The target was the tellurite resistance protein TerB from Litorimonas.

Target sequence: MAWERRRHPELQADLDILLSDMCTEWNMCAGVTAHDLLKDGKPLTSKRFTEALIIAEGLKPEDETNMVRRIKRKFVQRYGHSVTKKEYQG

Starting minibinder sequence: MTPAEAQLAKGKRQFKLARETTDIEVLNVIRASLLSIIRFFSDRGMEPTEEFRRDWGEFLALYERYKAKN

Structure prediction before any mutation:
């Protein structure tokens, strides 16, 4: 059974929840924060999110096919293919 | 492996990756991650290695060069 994840009304806080869940579930405790990912004001796409997390581990996305797939799926399930603060509904 | 050793190992991978790219978006992520490593040591009253400090200086020079082009 799919279990609903915690959601927060604000995107930055909600994204920190997702990052925390990835840390506890996958031992992927990213060295970047939701603030780092959102501060340029550009849409956060599944591609940008996934690549940032892998790069933050010092790894190359092209070498991490399974990790790319898993991270992308997590992001898309929660936000779709991209998200902005303007579009986000908690 | 201790948490500090894991942070330094991650940092070594990041410095290598930084030398292999010219993409400012990639370098921005690396910078954020390296700053997180620095905070890890600072929060604990610890110093990173001399090797890390040297590589960080070289990274900053590289970063500023590419940032200036944009």
């Amino acid at each position: 059974m799919a279990w609903e994840r915690r959601r927060h009304p604000e995107l930055q806080a909600d994204l920190d929840i997702l990052l925390s869940d990835m840390c506890t579930e996958w031992n992927m405790c990213a060295g970047v924060t939701a603030h780092d990912l959102l501060k340029d004001g550009k849409p956060l796409t599944s591609k940008r999110f996934t690549e940032a997390l892998i790069i933050a581990e010092g790894l190359k996305p092209e070498d991490e096919t399974n990790m790319v797939r898993r991270i992308k799926r997590k992001f898309v399930q929660r936000y779709g293919h991209s998200v902005t603060k303007k579009e986000y509904q908690g | 492996m201790t948490p500090a050793e894991a942070q330094l190992a991650k940092g070594k991978r990041q410095f290598k990756l930084a030398r292999e790219t010219t993409d400012i978006e990639v370098l921005n992520v690396i910078r954020a991650s390296l700053l997180s490593i620095i905070r890890f040591f600072s929060d604990r009253g610890m110093e990173p290695t001399e090797e890390f400090r040297r590589d960080w200086g070289e990274f900053l020079a590289l970063y500023e060069r590419y940032k200036a082009k944009n």

All structures and outcomes here were predicted computationally, and none was tested experimentally.

The first design combined Arg13→Phe and Leu17→Phe in the binder's first helix with Val29→Ile in its second, and it underperformed badly in silico. Arg13 had hydrogen-bonded to the backbone of target Glu57, while Leu17 and Val29 both rested against target Ile55. The variant could not be placed reliably on the target, and any of the three substitutions might have been responsible. The starting sequence remained the baseline.

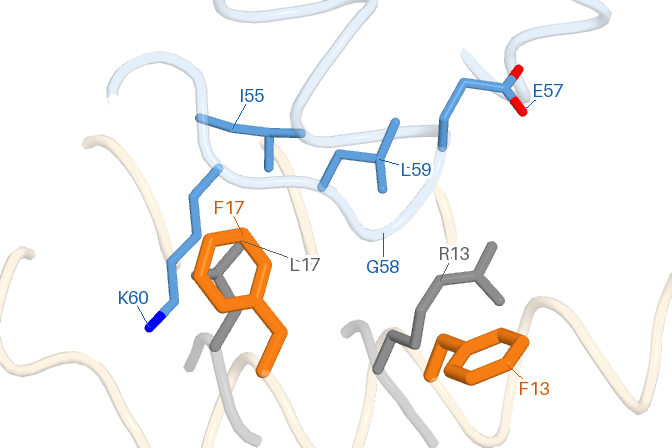
Leu17→Phe and Arg13→Phe near target Ile55, Glu57, Gly58 and Lys60, with old side chains in gray, new ones in orange and target residues in blue. The close-ups each come from a single predicted structure, whose polar contacts are dashed; the text goes by what most predictions agree on, which may be fewer bonds.

Pairing Val29→Ile with Ala61→Arg, in the third helix, was predicted to be beneficial. Like valine, Ile29 lay against target Ala52, Ile55 and Ala56, a nonpolar patch suited to a branched hydrocarbon. Binder position 61 made no lasting target contact before or after, while binder Gln14 gained a contact with target Gly58. Neither substitution could be credited alone, and both entered the baseline.

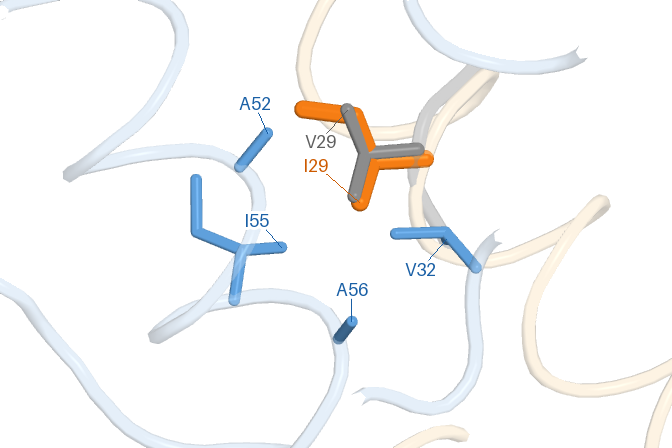
Val29→Ile beside target Val32, Ala52, Ile55 and Ala56.

With Arg13→Thr, Glu20→Trp and Ala32→Tyr, the modelled interface deteriorated sharply. The design removed the arginine that bonded to target Glu57 and the glutamate that formed a salt bridge with target Lys60. It also put a large ring where a methyl group had met target Asp36. No dependable binding arrangement emerged.

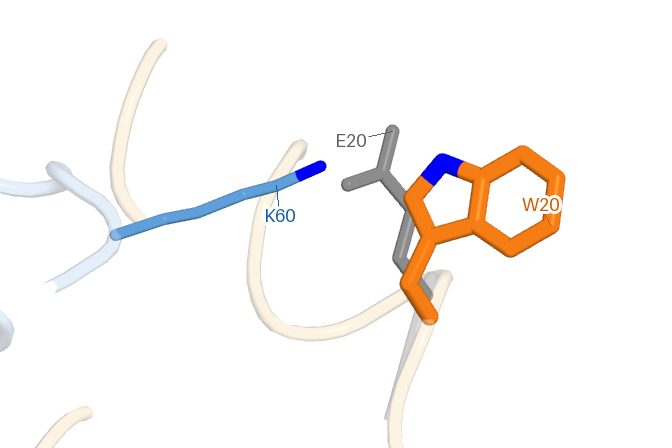
Glu20→Trp near target Lys60, with the variant laid onto the baseline's pose.

Arg13→Pro with Val26→Met was predicted to be strongly deleterious, leaving the binder's placement uncertain. Proline could not supply arginine's hydrogen bond to target Glu57 and may also have distorted the first helix. In the second helix, a longer, more flexible side chain replaced the valine that had touched target Ile55.

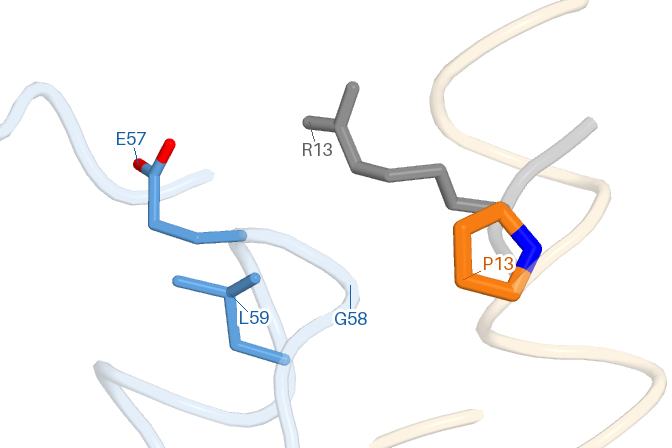
Arg13→Pro beside target Glu57, Gly58 and Leu59.

A design carrying Arg13→Phe and Ala32→Phe fell far below the baseline in silico. Phenylalanine's ring had no donor for the backbone of target Glu57, and at binder position 32 it may have been too bulky beside target Asp36. Without a trustworthy model of the complex, both explanations remained inferences.

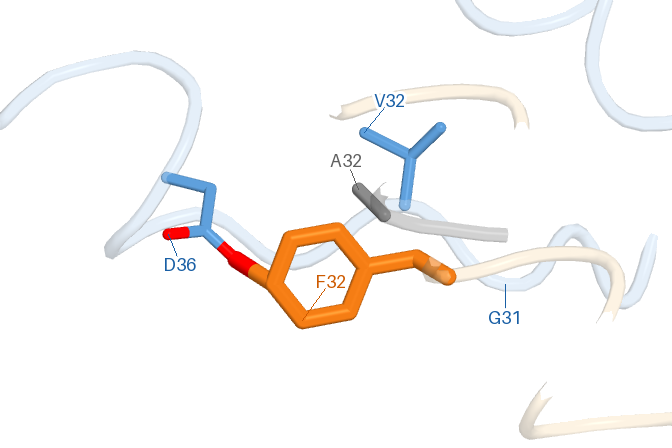
Binder Ala32→Phe near target Gly31, Val32 and Asp36.

Arg13→Thr on its own severely underperformed in silico. This single substitution was enough to leave the binder without a well-defined position. Arginine's long side chain had lain along target Gly58 and reached the backbone of Glu57, which threonine was probably too short to do. Losing the arginine could therefore also explain the earlier designs that replaced it, regardless of their other substitutions.

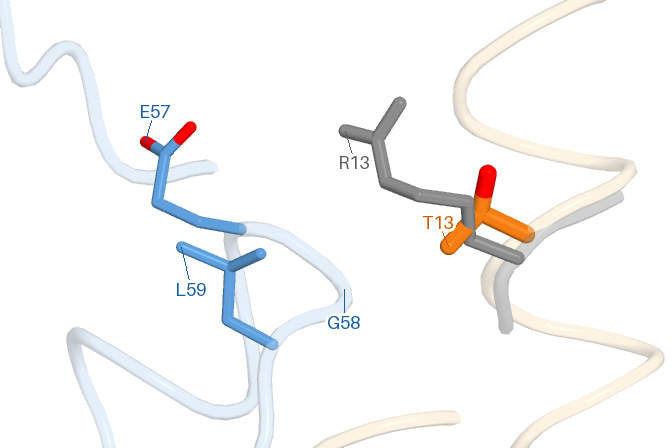
Arg13→Thr beside target Glu57, Gly58 and Leu59.

One position along the first helix, Gln14→Thr improved the modelled interface and was carried forward. Glutamine had hydrogen-bonded to the backbones of target Ile55 and Ala56. Threonine bonded to the backbone of target Gly58 instead, while staying in contact with that residue, and binder Leu17 gained contact with target Ile55. A more compact, less polar side chain may have let the helix settle better against this stretch.

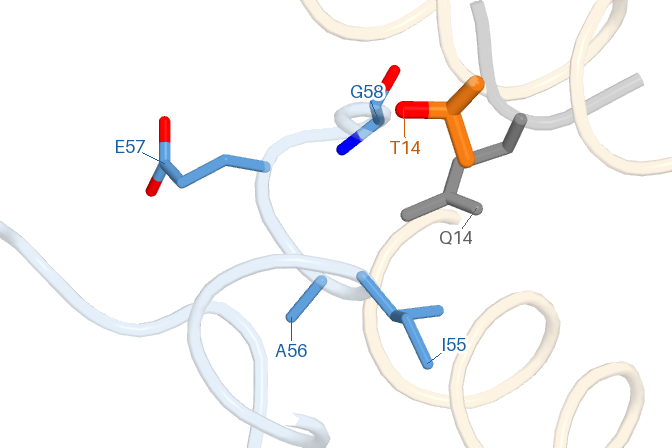
Gln14→Thr alongside target Ile55, Ala56, Glu57 and Gly58.

The reversion Ile29→Val was predicted to be neutral. Valine covered the same target residues, Ala52, Ile55 and Ala56, and binder Ile30 picked up a contact with Ile55. The patch apparently accepted either side chain, which cast doubt on isoleucine as the source of the earlier gain. The baseline kept Ile29.

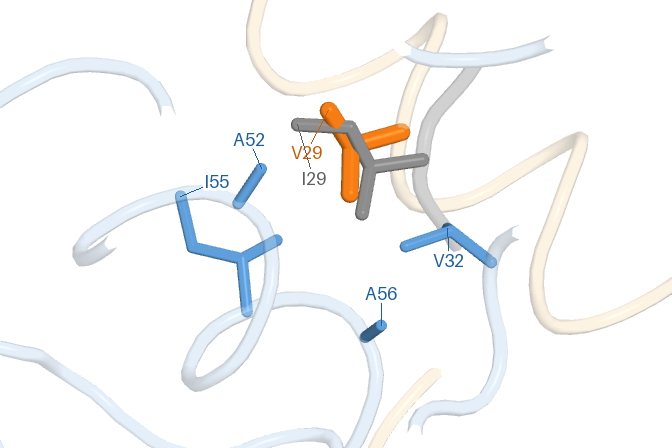
Ile29→Val beside target Val32, Ala52, Ile55 and Ala56.

Val26→Glu and Ser33→Ala, both in the second helix, left the modelled interface about as good as before and were not adopted. Glu26 still leaned on target Ile55, presumably through its hydrocarbon stem, and binder Ile30 again gained contact there. Ala33 stayed against target Ala56 but lacked serine's hydrogen bond to that residue's backbone, and a backbone-to-backbone bond with target Gly31 also disappeared. Those bonds seemed dispensable in this combination.

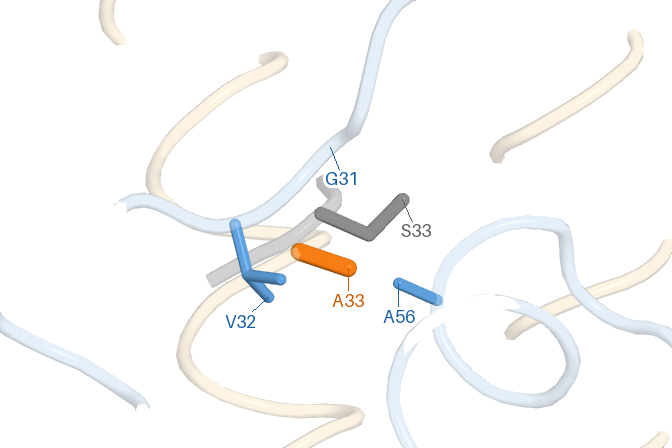
Ser33→Ala near target Gly31, Val32 and Ala56.

Ala32→Lys together with Ser33→Val underperformed by a wide margin in silico. Lys32 formed a salt bridge with target Asp36, but also brought its positive charge near target Lys39. Val33 touched target Ala56 without the hydrogen bonds seen with serine, and binder Lys10 gained a bond to the backbone of target Cys29. Since alanine had shed the same bonds at little apparent cost, valine's branched bulk or lysine's repulsion seemed likelier causes.

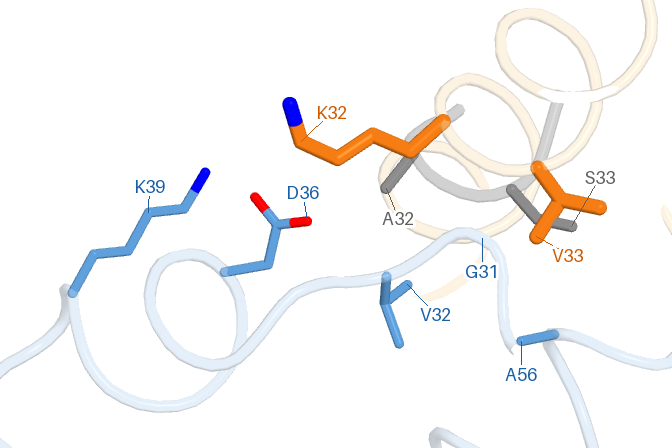
Binder Ala32→Lys and Ser33→Val among target Gly31, Val32, Asp36, Lys39 and Ala56.

The combination of Leu17→Ile, Glu25→Trp and Ala32→Asn was predicted to be deleterious. Ile17 traded target Ile55 for Leu59 while keeping Gly58 and Lys60. Where Glu25 had only grazed target Lys42, tryptophan spread across target Leu37, Asp40, Arg48 and Ala52, and Asn32 hydrogen-bonded to target Asp36. Binder Arg13 gained a bond to the backbone of target Gly58 but lost the salt bridge it made with Glu57 in the baseline. That loss, or the shift at position 17, may have outweighed the added contacts.

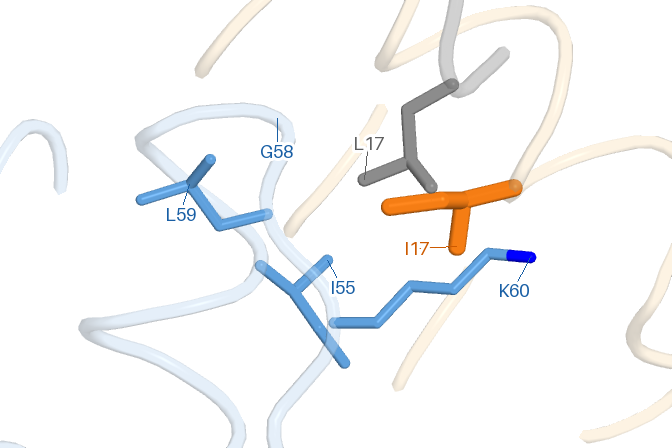
Leu17→Ile beside target Ile55, Gly58, Leu59 and Lys60.

The modelled interface deteriorated greatly with Lys10→Asp and Thr14→Phe in the first helix, and the binder's position became unreliable. Lys10 had rested against target Glu57, so aspartate probably set two negative charges close together. Phenylalanine also lacked the hydroxyl for threonine's bond to target Gly58 and may have crowded that loop. The two effects could not be separated.

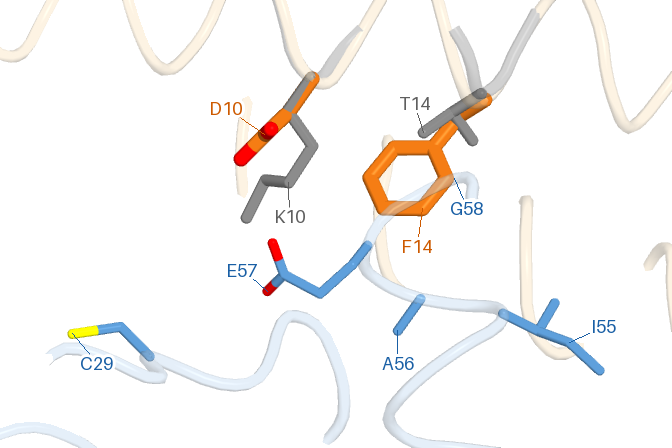
Lys10→Asp and Thr14→Phe laid onto the baseline's pose, near target Cys29, Ala56, Glu57 and Gly58.

Lys10→Gln, Arg13→Phe and Val26→Leu were together predicted to be highly deleterious, with no convincing placement on the target. Both positive charges next to target Glu57 were gone, along with arginine's hydrogen bond. Leucine preserved the nonpolar character facing target Ile55, so the loss of Arg13 was again the simplest explanation.

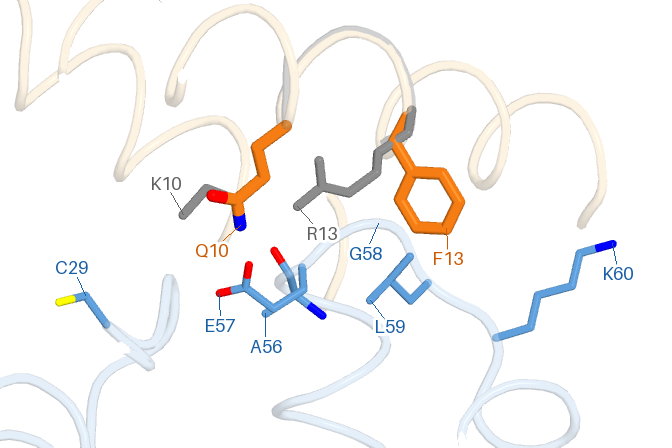
Arg13→Phe and Lys10→Gln laid onto the baseline's pose, near target Cys29, Glu57, Gly58 and Leu59.

A design with Val26→Ala, Ser42→Ala and Asn70→Gln outperformed the baseline in silico and replaced it. Ala26 only brushed target Ile55, while binder Ile30 came into contact with that residue. Binder Glu25 gained a salt bridge with target Arg48, though it also approached the negatively charged target Asp40. Neither position 42, in the second helix, nor position 70, at the binder's end, engaged the target consistently before or after. The smaller residue at 26 may have let the helix reseat, but its contribution was not isolated.

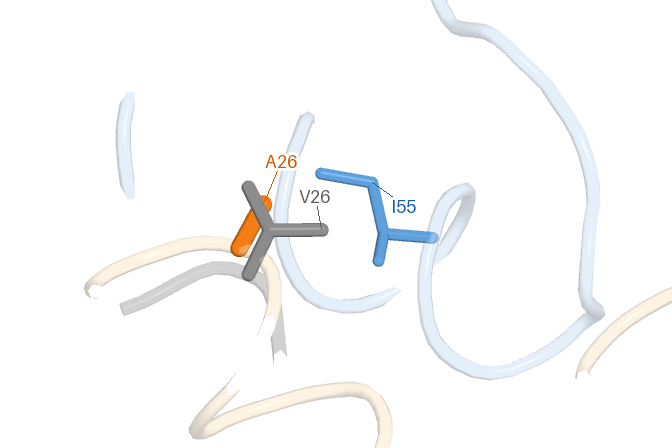
Val26→Ala beside target Ile55.

Glu25→Lys with Ser36→Glu, both in the second helix, underperformed in silico. Reversing the charge at 25 removed the salt bridge with target Arg48, and lysine found no stable partner. Glu36 still touched target Gly31 but lost serine's hydrogen bond to its backbone, and binder Ala32 lost contact with target Asp36. Either substitution could have unsettled this helix's fit.

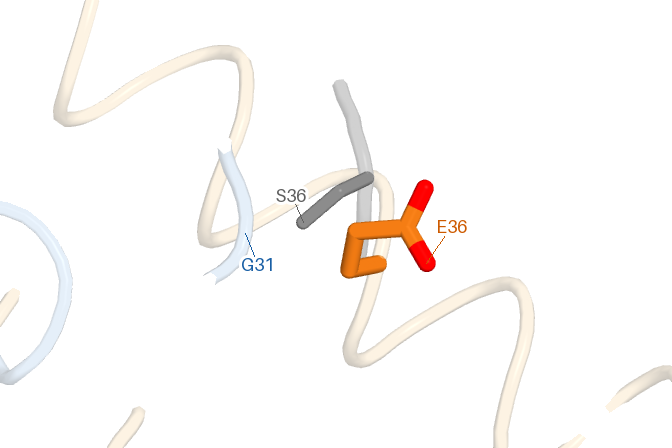
Binder Ser36→Glu beside target Gly31.

Thr14→Leu made little difference in silico, so threonine stayed. In this baseline, Thr14 touched target Gly58 without its earlier hydrogen bond. Leucine kept that contact and added target Ala56, while binder Ser36 lost its bond to target Gly31. Position 14 apparently did not need a hydrogen-bonding side chain.

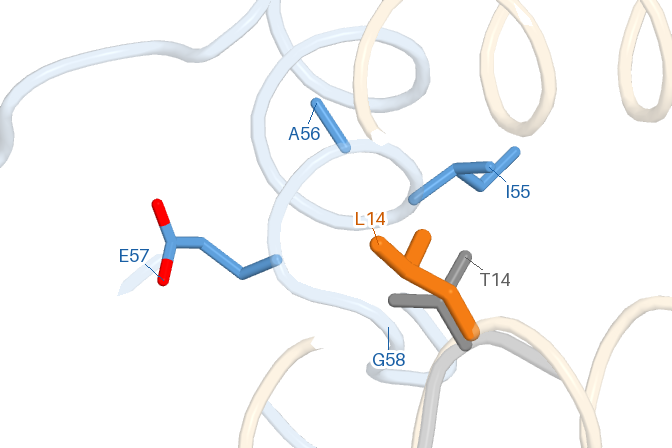
Thr14→Leu alongside target Ile55, Ala56, Glu57 and Gly58.

Glu25→Asp was predicted to be neutral and was not retained. The shorter acid formed a salt bridge with target Lys42 in place of Arg48 and no longer sat close to target Asp40. Either positively charged partner seemed to serve about equally well.

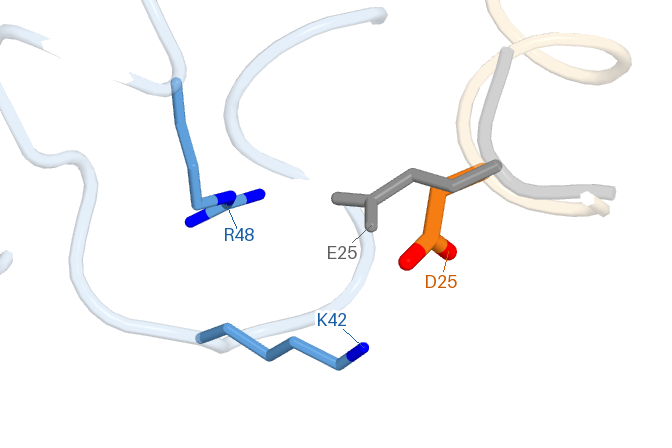
Glu25→Asp near target Lys42 and Arg48.

The best design overall carried Gln14→Thr, Val26→Ala, Val29→Ile, Ser42→Ala, Ala61→Arg and Asn70→Gln. It far outperformed the starting binder in silico, and its interface was predicted with confidence.

Final sequence: MTPAEAQLAKGKRTFKLARETTDIEALNIIRASLLSIIRFFADRGMEPTEEFRRDWGEFLRLYERYKAKQ

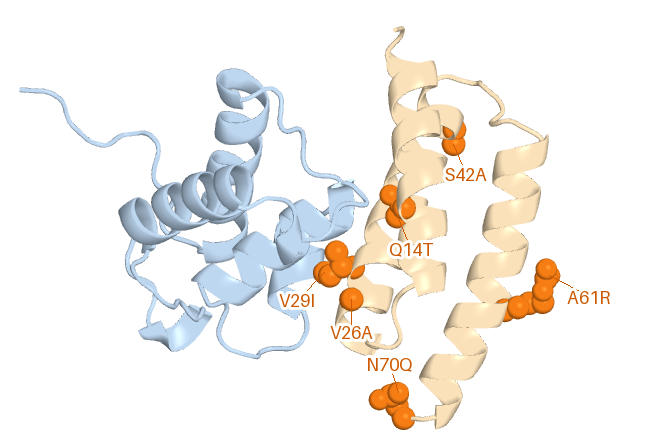
The final complex, with the target in pale blue, the binder in pale orange and side chains that differ from the start as orange spheres.

The predictions favored a binder whose first helix followed the target from Ile55 to Lys60. The clearest requirement was binder Arg13, which engaged both the backbone and the charge of target Glu57. Every design replacing it fared far worse, including the single substitution. Binder Lys10 and Glu20 added salt bridges to target Glu57 and Lys60, respectively, and Leu17 supplied nonpolar contact, although none of these was varied alone. At binder position 14, threonine did better than glutamine, and leucine about matched threonine.

On the second helix, the predictions favored isoleucine or valine at 29 against target Ala52, Ile55 and Ala56, with binder Ile30 alongside and alanine sufficient at 26. Either acidic residue suited position 25, within reach of target Arg48 or Lys42. Small side chains appeared preferable at binder positions 32, 33 and 36, facing target Asp36, Ala56 and Gly31. Every design that enlarged one of them underperformed, though always with other substitutions present. The modelled results thus argued against losing Arg13, placing like charges together, and adding bulk at those close-fitting positions, even when it brought a new salt bridge or hydrogen bond.